Our target is a STAS domain-containing protein from Bacillaceae, with this sequence: MAQFQTDNKHKAFIITLGGFAATEKASTFVDDLKKEVSKINVKNYSLIVDSSDLRTFKPEILPVLEKSYALYMSLGFKKILMITPKRVTPRLQLKRIAKKVNFTGEFINSLQAGLELSR

Our binder is a nanobody, numbered straight along its chain, and it starts as: DVQLVESGGGVVQPGGSLRLSCVASGYDVSDRLHGWYRQAPGKEREKVAHISISGRTYYADSAKGRFTISRDESKNTVYLQMNSLRPEDTAAYYCRAFDMDDFVFYWGQGTLVTVSS

Co-folded model of the target and the binder:
Amino acid sequence: MAQFQTDNKHKAFIITLGGFAATEKASTFVDDLKKEVSKINVKNYSLIVDSSDLRTFKPEILPVLEKSYALYMSLGFKKILMITPKRVTPRLQLKRIAKKVNFTGEFINSLQAGLELSR
Amino acid sequence: DVQLVESGGGVVQPGGSLRLSCVASGYDVSDRLHGWYRQAPGKEREKVAHISISGRTYYADSAKGRFTISRDESKNTVYLQMNSLRPEDTAAYYCRAFDMDDFVFYWGQGTLVTVSS
Repeated sequence: MAQFQTDNKHKAFIITLGGFAATEKASTFVDDLKKEVSKINVKNYSLIVDSSDLRTFKPEILPVLEKSYALYMSLGFKKILMITPKRVTPRLQLKRIAKKVNFTGEFINSLQAGLELSR
Repeated sequence: DVQLVESGGGVVQPGGSLRLSCVASGYDVSDRLHGWYRQAPGKEREKVAHISISGRTYYADSAKGRFTISRDESKNTVYLQMNSLRPEDTAAYYCRAFDMDDFVFYWGQGTLVTVSS
């Protein structure tokens, strides 16, 4: 359900997450992400993760969220920008876990804001 | 088999320096995100620094300007150079790697740093 886009004009690599809690197998997501990232020089790009449509995480998924933050931080992008979920509960879950793992990305409110910050 | 082995800890006076080493086995050090973490008695473990696959670095506020994370691919080792050490830097220091292929963390066993007069 995750989708990948590259915006060369703004130097942004965009991951769009589906509306469900992360039940998708992590290995498939990681393989697809590595394939798409290999097409660009990540040092010159921002990573934008659009989580606006995410739903509430079940407790057993929270360790997967921690590892997802580690993944984003390991890819070497110039910047990491997270679009916050529209729904209150997943927004609070994302921010709580980000604080616990010292996530270095910045939370933003829209894709347009992310694209402007990526220039 | 993946293994991380820390060394270089010890007792040092305030203002002194130490270099911690984390020797990786079972993978190339340039292929993974590595971090240094520390845990002081009675406190939660906290990140000190990390180095990404591309070589970009991060430092916690408590470490900025005093600590430097680096890696040496020829020795398959990640370093933490700690300068201007303070008593509050006293902690067990741990190396961590993230394996994005298997989606797991690996930890070393830690090395103890004591900063005292």

The site is largely helical. The nanobody's CDR3 lies against target residues V30, K34, K67, A70 and L71, while CDR2 reaches K43, M73 and the loop at G76. Every structure and change in binding here is a computed prediction, with nothing measured at the bench. Each round mutates the best design so far, which we call the parent sequence.

## Round 1: R56N

The R56N variant is predicted to bind the target far worse. In the parent sequence, this CDR2 arginine hydrogen-bonds to the backbone of target K43 and G76 and rests against K78. With asparagine, no reliable complex emerges, perhaps because the shorter side chain cannot span that distance. We keep arginine.

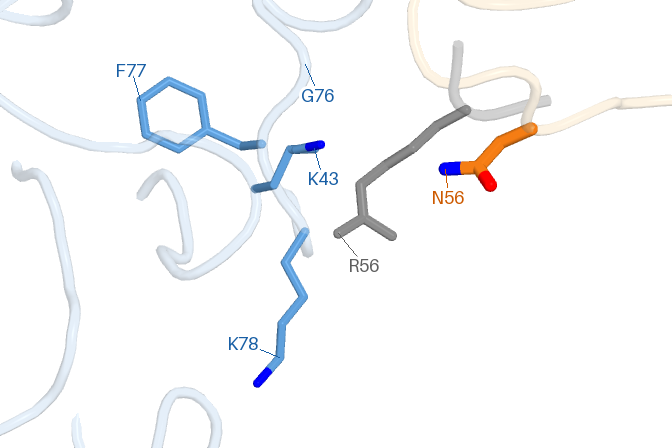
R56N near target K43, G76 and K78, with the old side chain gray, the new one orange and target residues blue. In every panel, a dashed line is a polar contact in that particular model; the text counts only contacts that most of the models share.

## Round 2: F98I

The predicted effect of F98I is much weaker binding. F98, in CDR3, lies against target K67, A70 and L71, and without it the binder has no dependable placement. Isoleucine is also hydrophobic, so the ring's size and flat shape probably matter. Phenylalanine stays.

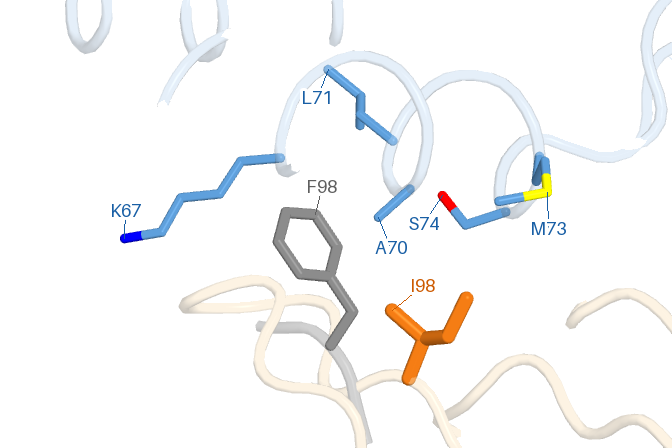
F98I beside target K67, A70 and L71.

## Round 3: D28A/S52A

For D28A/S52A, the predicted outcome is a large improvement. Position 28, in CDR1, makes no lasting contact before or after. Position 52, in CDR2, only grazes target M73, S74 and G76, with alanine also brushing L75. Next door, binder I53 gains a backbone-to-backbone hydrogen bond with target S74, although binder F103 leaves target A26.

CDR2 may be seating better, but we cannot divide the credit between the mutations. Both enter the parent sequence.

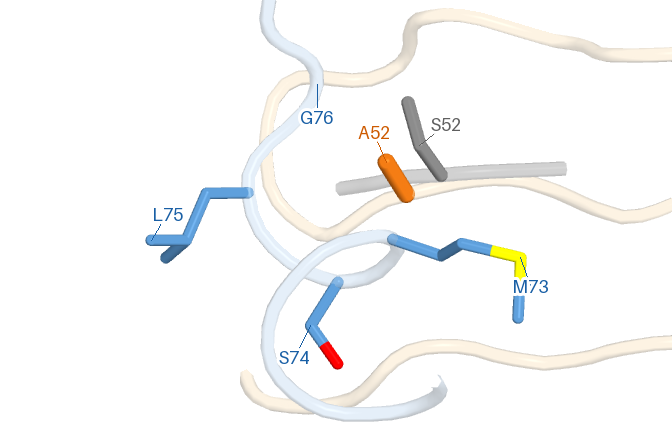
S52A beside target M73, S74, L75 and G76.

## Round 4: D101Y

With D101Y, the binder is predicted to be far looser than the parent sequence. This CDR3 aspartate forms a salt bridge with target K34, despite sitting near the like-charged target D31. Tyrosine merely leans on K34. Binder K47 gains a hydrogen bond to target V101's backbone, but the I53 backbone bond disappears, as do the contacts of binder R56 with G76 and M100 with K34. The charge pair seems worth more than a ring, and we retain it.

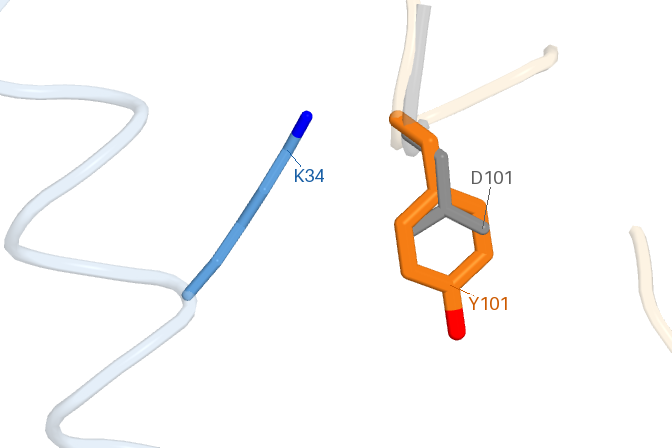
D101Y at target K34, with the old binder laid onto the new pose.

## Round 5: D99S/V104E

D99S/V104E strengthens predicted binding. Position 99 stays clear of the target with either side chain. Its CDR3 neighbour V104 hardly reaches target K67, whereas glutamate forms a salt bridge with it, and binder F103 regains target A26. The bridge is a plausible cause, though neither mutation is tested alone. We carry both forward.

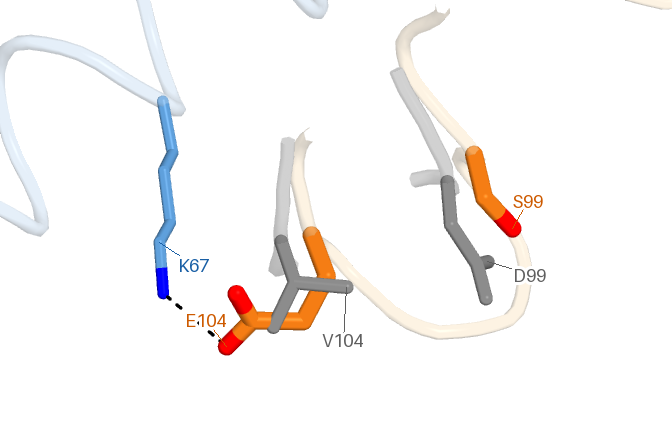
V104E and D99S, shown with target K67.

## Round 6: F98T/E104Y

The F98T/E104Y variant is expected to bind far worse, and no trustworthy pose is found. It removes both the ring against target K67, A70 and L71 and the acid paired with K67. Either loss could be responsible, and the parent sequence stands.

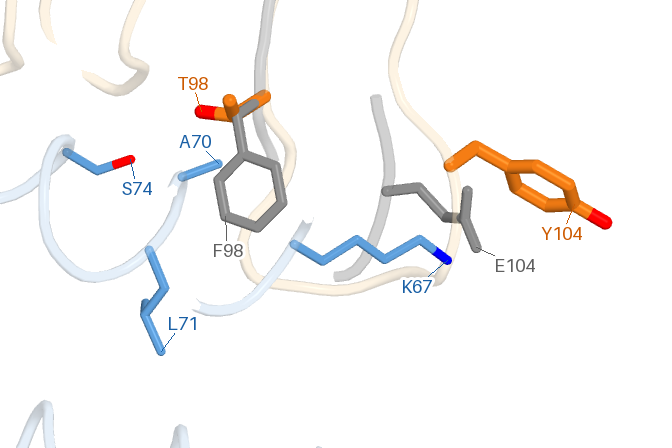
F98T/E104Y laid onto the earlier design's pose, near target K67, A70 and L71.

## Round 7: S54N

The predicted effect of S54N is stronger binding. Serine at this CDR2 position simply touches target K43. Asparagine keeps that contact, adds G76, and hydrogen-bonds to the backbone of L75 and G76. Where a helix ends, backbone carbonyls often lack partners, and an amide that donates hydrogen bonds probably suits them. N54 joins the parent sequence.

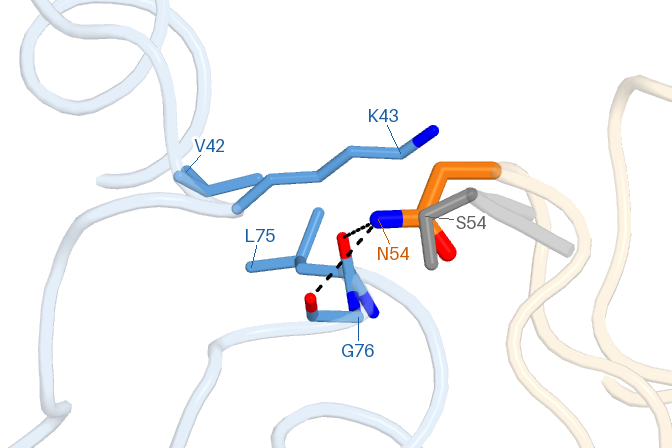
S54N beside target K43, L75 and G76.

## Round 8: F98Q/D101Q

For F98Q/D101Q, the computed outcome is a large loss. Glutamine offers neither an aromatic face for target K67, A70 and L71 nor a charge for target K34. The complex becomes too uncertain to read new contacts from, and we take neither mutation.

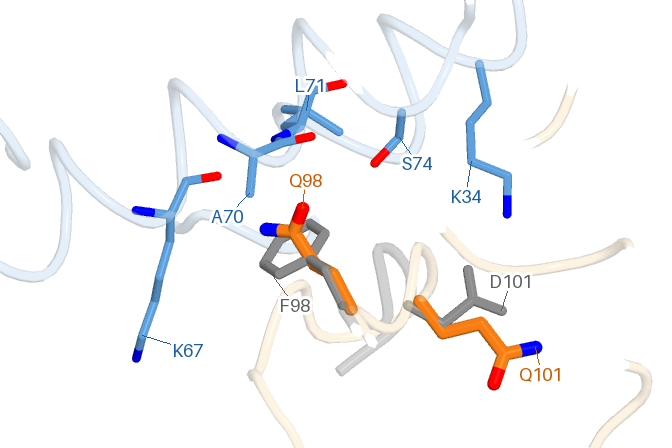
F98Q/D101Q laid onto the earlier design's pose, near target K34, K67, A70 and L71.

## Round 9: F98A/F105R

With F98A/F105R, the binder is expected to be much looser than the parent sequence. Both CDR3 phenylalanines cover target K67 and A70, with F98 also reaching L71. The variant finds no convincing placement. Alanine might leave a gap, and arginine might be repelled by K67, but we cannot separate these effects. Both rings stay.

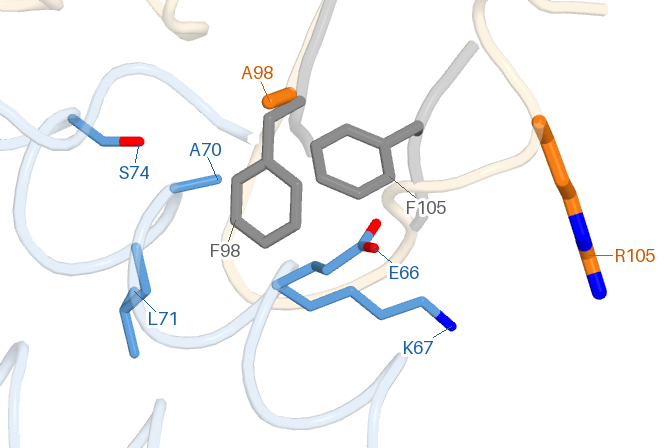
F98A/F105R laid onto the earlier design's pose, near target K67, A70 and L71.

## Round 10: R56Y

R56Y weakens predicted binding. In the current parent sequence, the arginine rests on target G76 and hydrogen-bonds to its backbone. Tyrosine only skims G76, F77 and K78. Together with round 1, this suggests that the loop favors a long, flexible hydrogen-bond donor, so R56 remains.

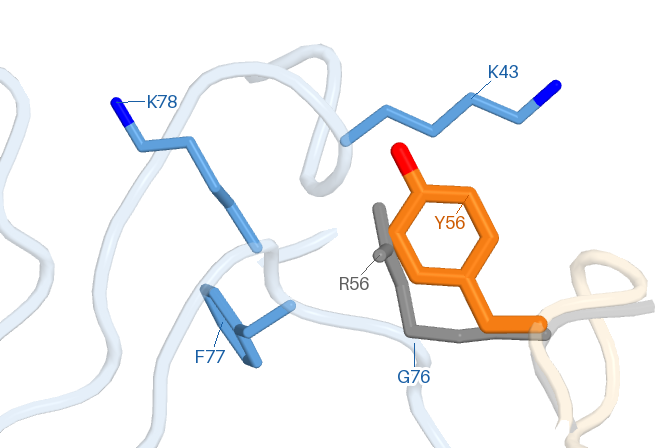
R56Y beside target G76, F77 and K78.

## Round 11: N54M/R56M

The N54M/R56M variant is predicted to bind far worse. M54 still touches target G76 but loses K43, and M56 makes only faint contact with G76. The hydrogen bonds these positions made to the backbone of L75 and G76 are gone, while binder F103 picks up target S68. Length without polar groups is apparently not enough, and we discard the pair.

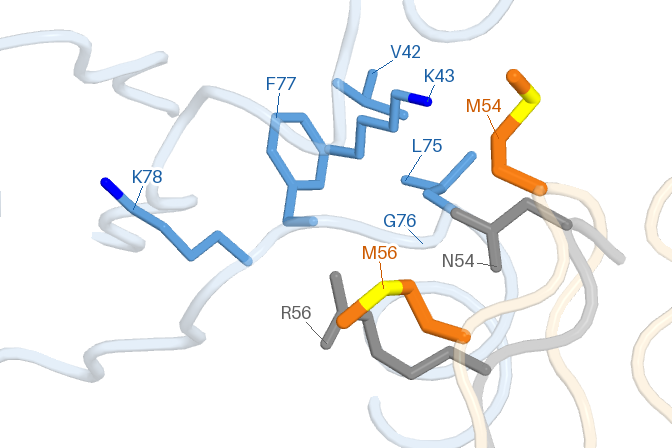
N54M/R56M beside target K43, L75 and G76.

## Round 12: R56K/F98Y

The expected effect of R56K/F98Y is weaker binding. Lysine keeps the positive charge but loses arginine's hydrogen bond to target G76, only brushing K78. Y98 preserves the contacts with target K67, A70 and L71 and adds a hydrogen bond to K67's backbone. Meanwhile, binder F103 trades target L71 for S68. This round cannot tell us which mutation costs more, and neither is kept.

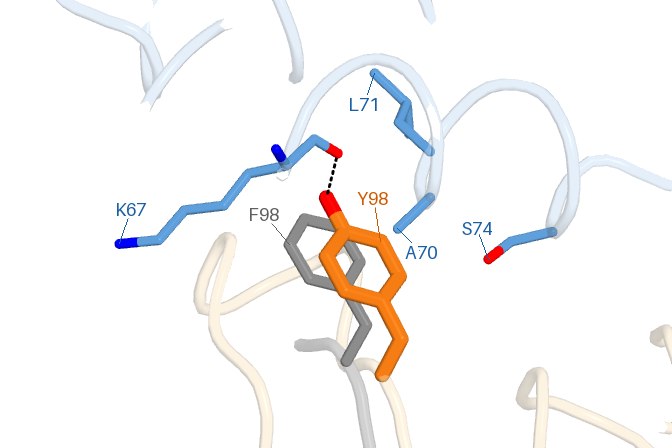
F98Y beside target K67, A70 and L71.

## Round 13: F98Y

For F98Y alone, the predicted outcome is a loss. We see the same new hydrogen bond to target K67's backbone, and the same move of binder F103 from L71 to S68. The hydroxyl may disturb the neighbouring ring's hydrophobic packing, which reminds us that an extra hydrogen bond can come at a price. This mutation could also explain round 12, leaving the effect of lysine at 56 unresolved. F98 stays.

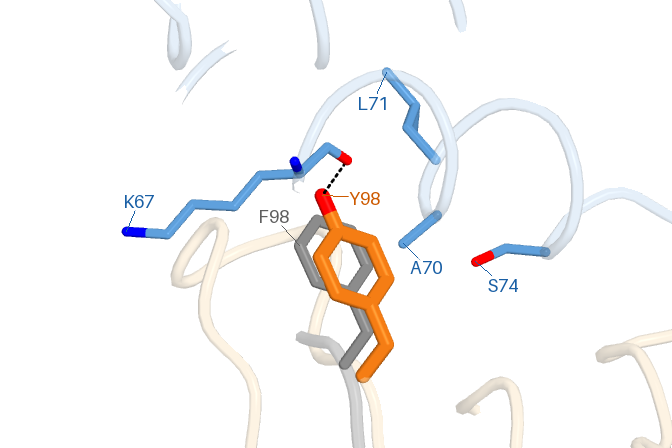
F98Y on its own, beside target K67, A70 and L71.

## Round 14: E104D

With E104D, the binder is predicted to be on par with the parent sequence. The shorter acid still forms the salt bridge with target K67, and binder F103 adds a contact with target S68. Charge seems to matter more than length here. With no clear gain, we keep glutamate.

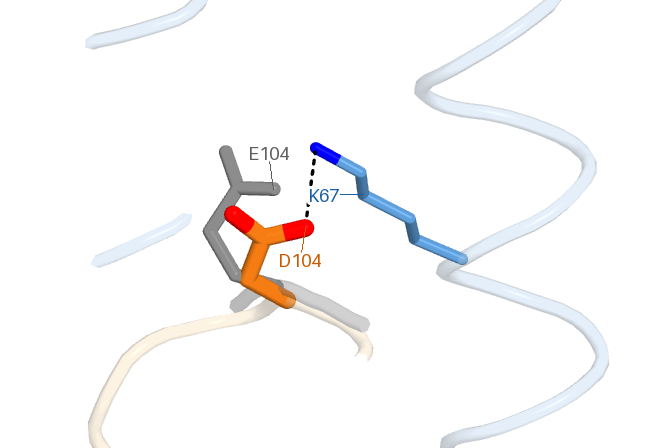
E104D beside target K67.

## Round 15: N54D

N54D weakens predicted binding. Asparagine's hold on target K43, L75 and G76 vanishes, and aspartate makes no stable contact. It has nearly the same shape but cannot donate hydrogen bonds to carbonyls, which may be why.

Elsewhere, binder L33 and I53 lose their contact and backbone bond with target S74, and binder K47 loses a hydrogen bond to target N102. New contacts, including a salt bridge from binder R96 to target E66, do not appear to compensate. We keep N54.

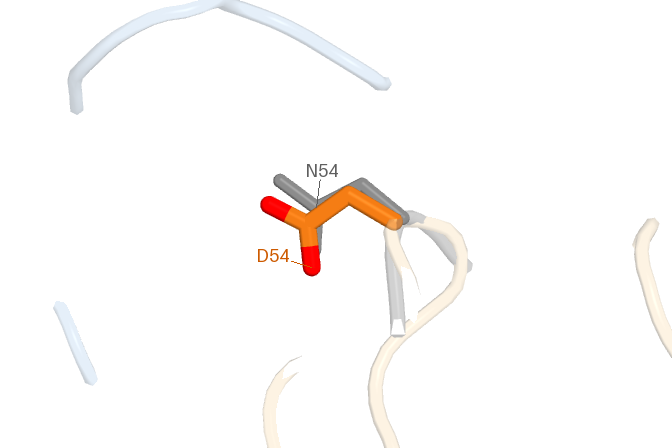
N54D with the old binder laid onto the new pose, where no target residue is close enough to be drawn.

## Round 16: R56P/F103Y

The R56P/F103Y variant is expected to bind far worse. Proline touches target G76 but cannot supply arginine's hydrogen bond. In CDR3, F103 nestles among target A26, V30, V64, K67 and L71. Tyrosine gives up V64 while hydrogen-bonding to K67 through the backbone and to S68. Earlier rounds make position 56 a suspect, but F103Y is never tested alone. We adopt neither.

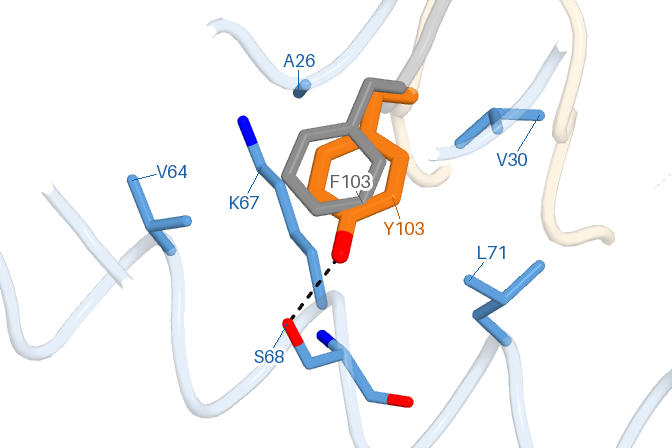
F103Y among target A26, V30, V64, K67, S68 and L71.

## Round 17: N54T

The computed effect of N54T is weaker binding. Threonine touches target G76 but loses K43 and the hydrogen bonds to the L75 and G76 backbone. Binder I53 gains contact with L75 and G76, and binder Y58 bonds to target N102, yet the S74 and K47 interactions lost in round 15 go again. Like serine, threonine is probably too short to do the amide's job, so asparagine stays.

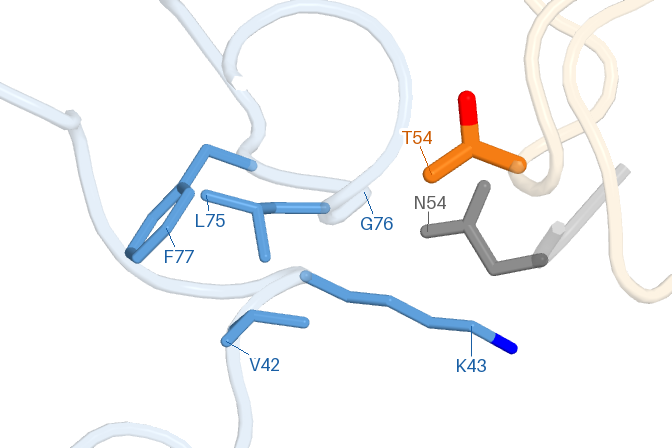
N54T beside target K43, L75 and G76.

## What the target wants

The best design comes from round 7 and carries D28A/S52A/S54N/D99S/V104E. It is predicted to bind far better than the start, with a confidently modelled interface.

Its sequence is: DVQLVESGGGVVQPGGSLRLSCVASGYAVSDRLHGWYRQAPGKEREKVAHIAINGRTYYADSAKGRFTISRDESKNTVYLQMNSLRPEDTAAYYCRAFSMDDFEFYWGQGTLVTVSS

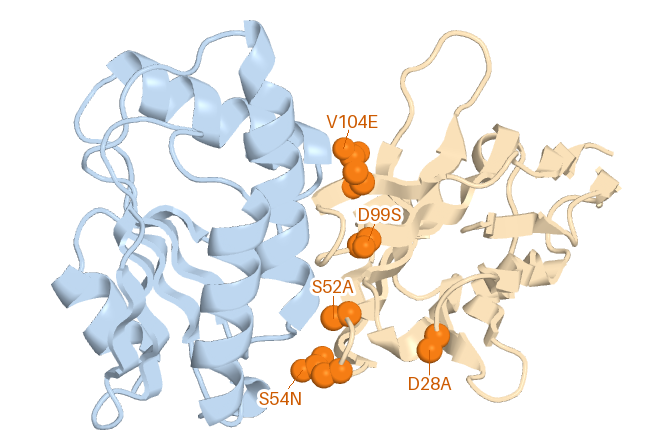
The whole final complex, with the target pale blue, the binder pale orange and side chains that differ from the start as orange spheres.

In CDR3, the predictions favor aromatic rings flanked by acids. Binder position 98 wants phenylalanine against target K67, A70 and L71, and even tyrosine does worse. F103 and F105 extend that patch, though they are only changed alongside other mutations. Aspartate at 101 pairs with target K34, and either acid at 104 pairs with K67.

In CDR2, the predictions favor hydrogen-bond donors that reach the target backbone at L75 and G76: asparagine at 54 and arginine at 56. Alanines at 28 and 52, tested only together, accompany the backbone bond from binder I53 to target S74.

The changes they disfavor are removing the ring at 98, putting an aromatic in place of the acid at 101, and giving 54 or 56 side chains that lose their grip on the target's backbone.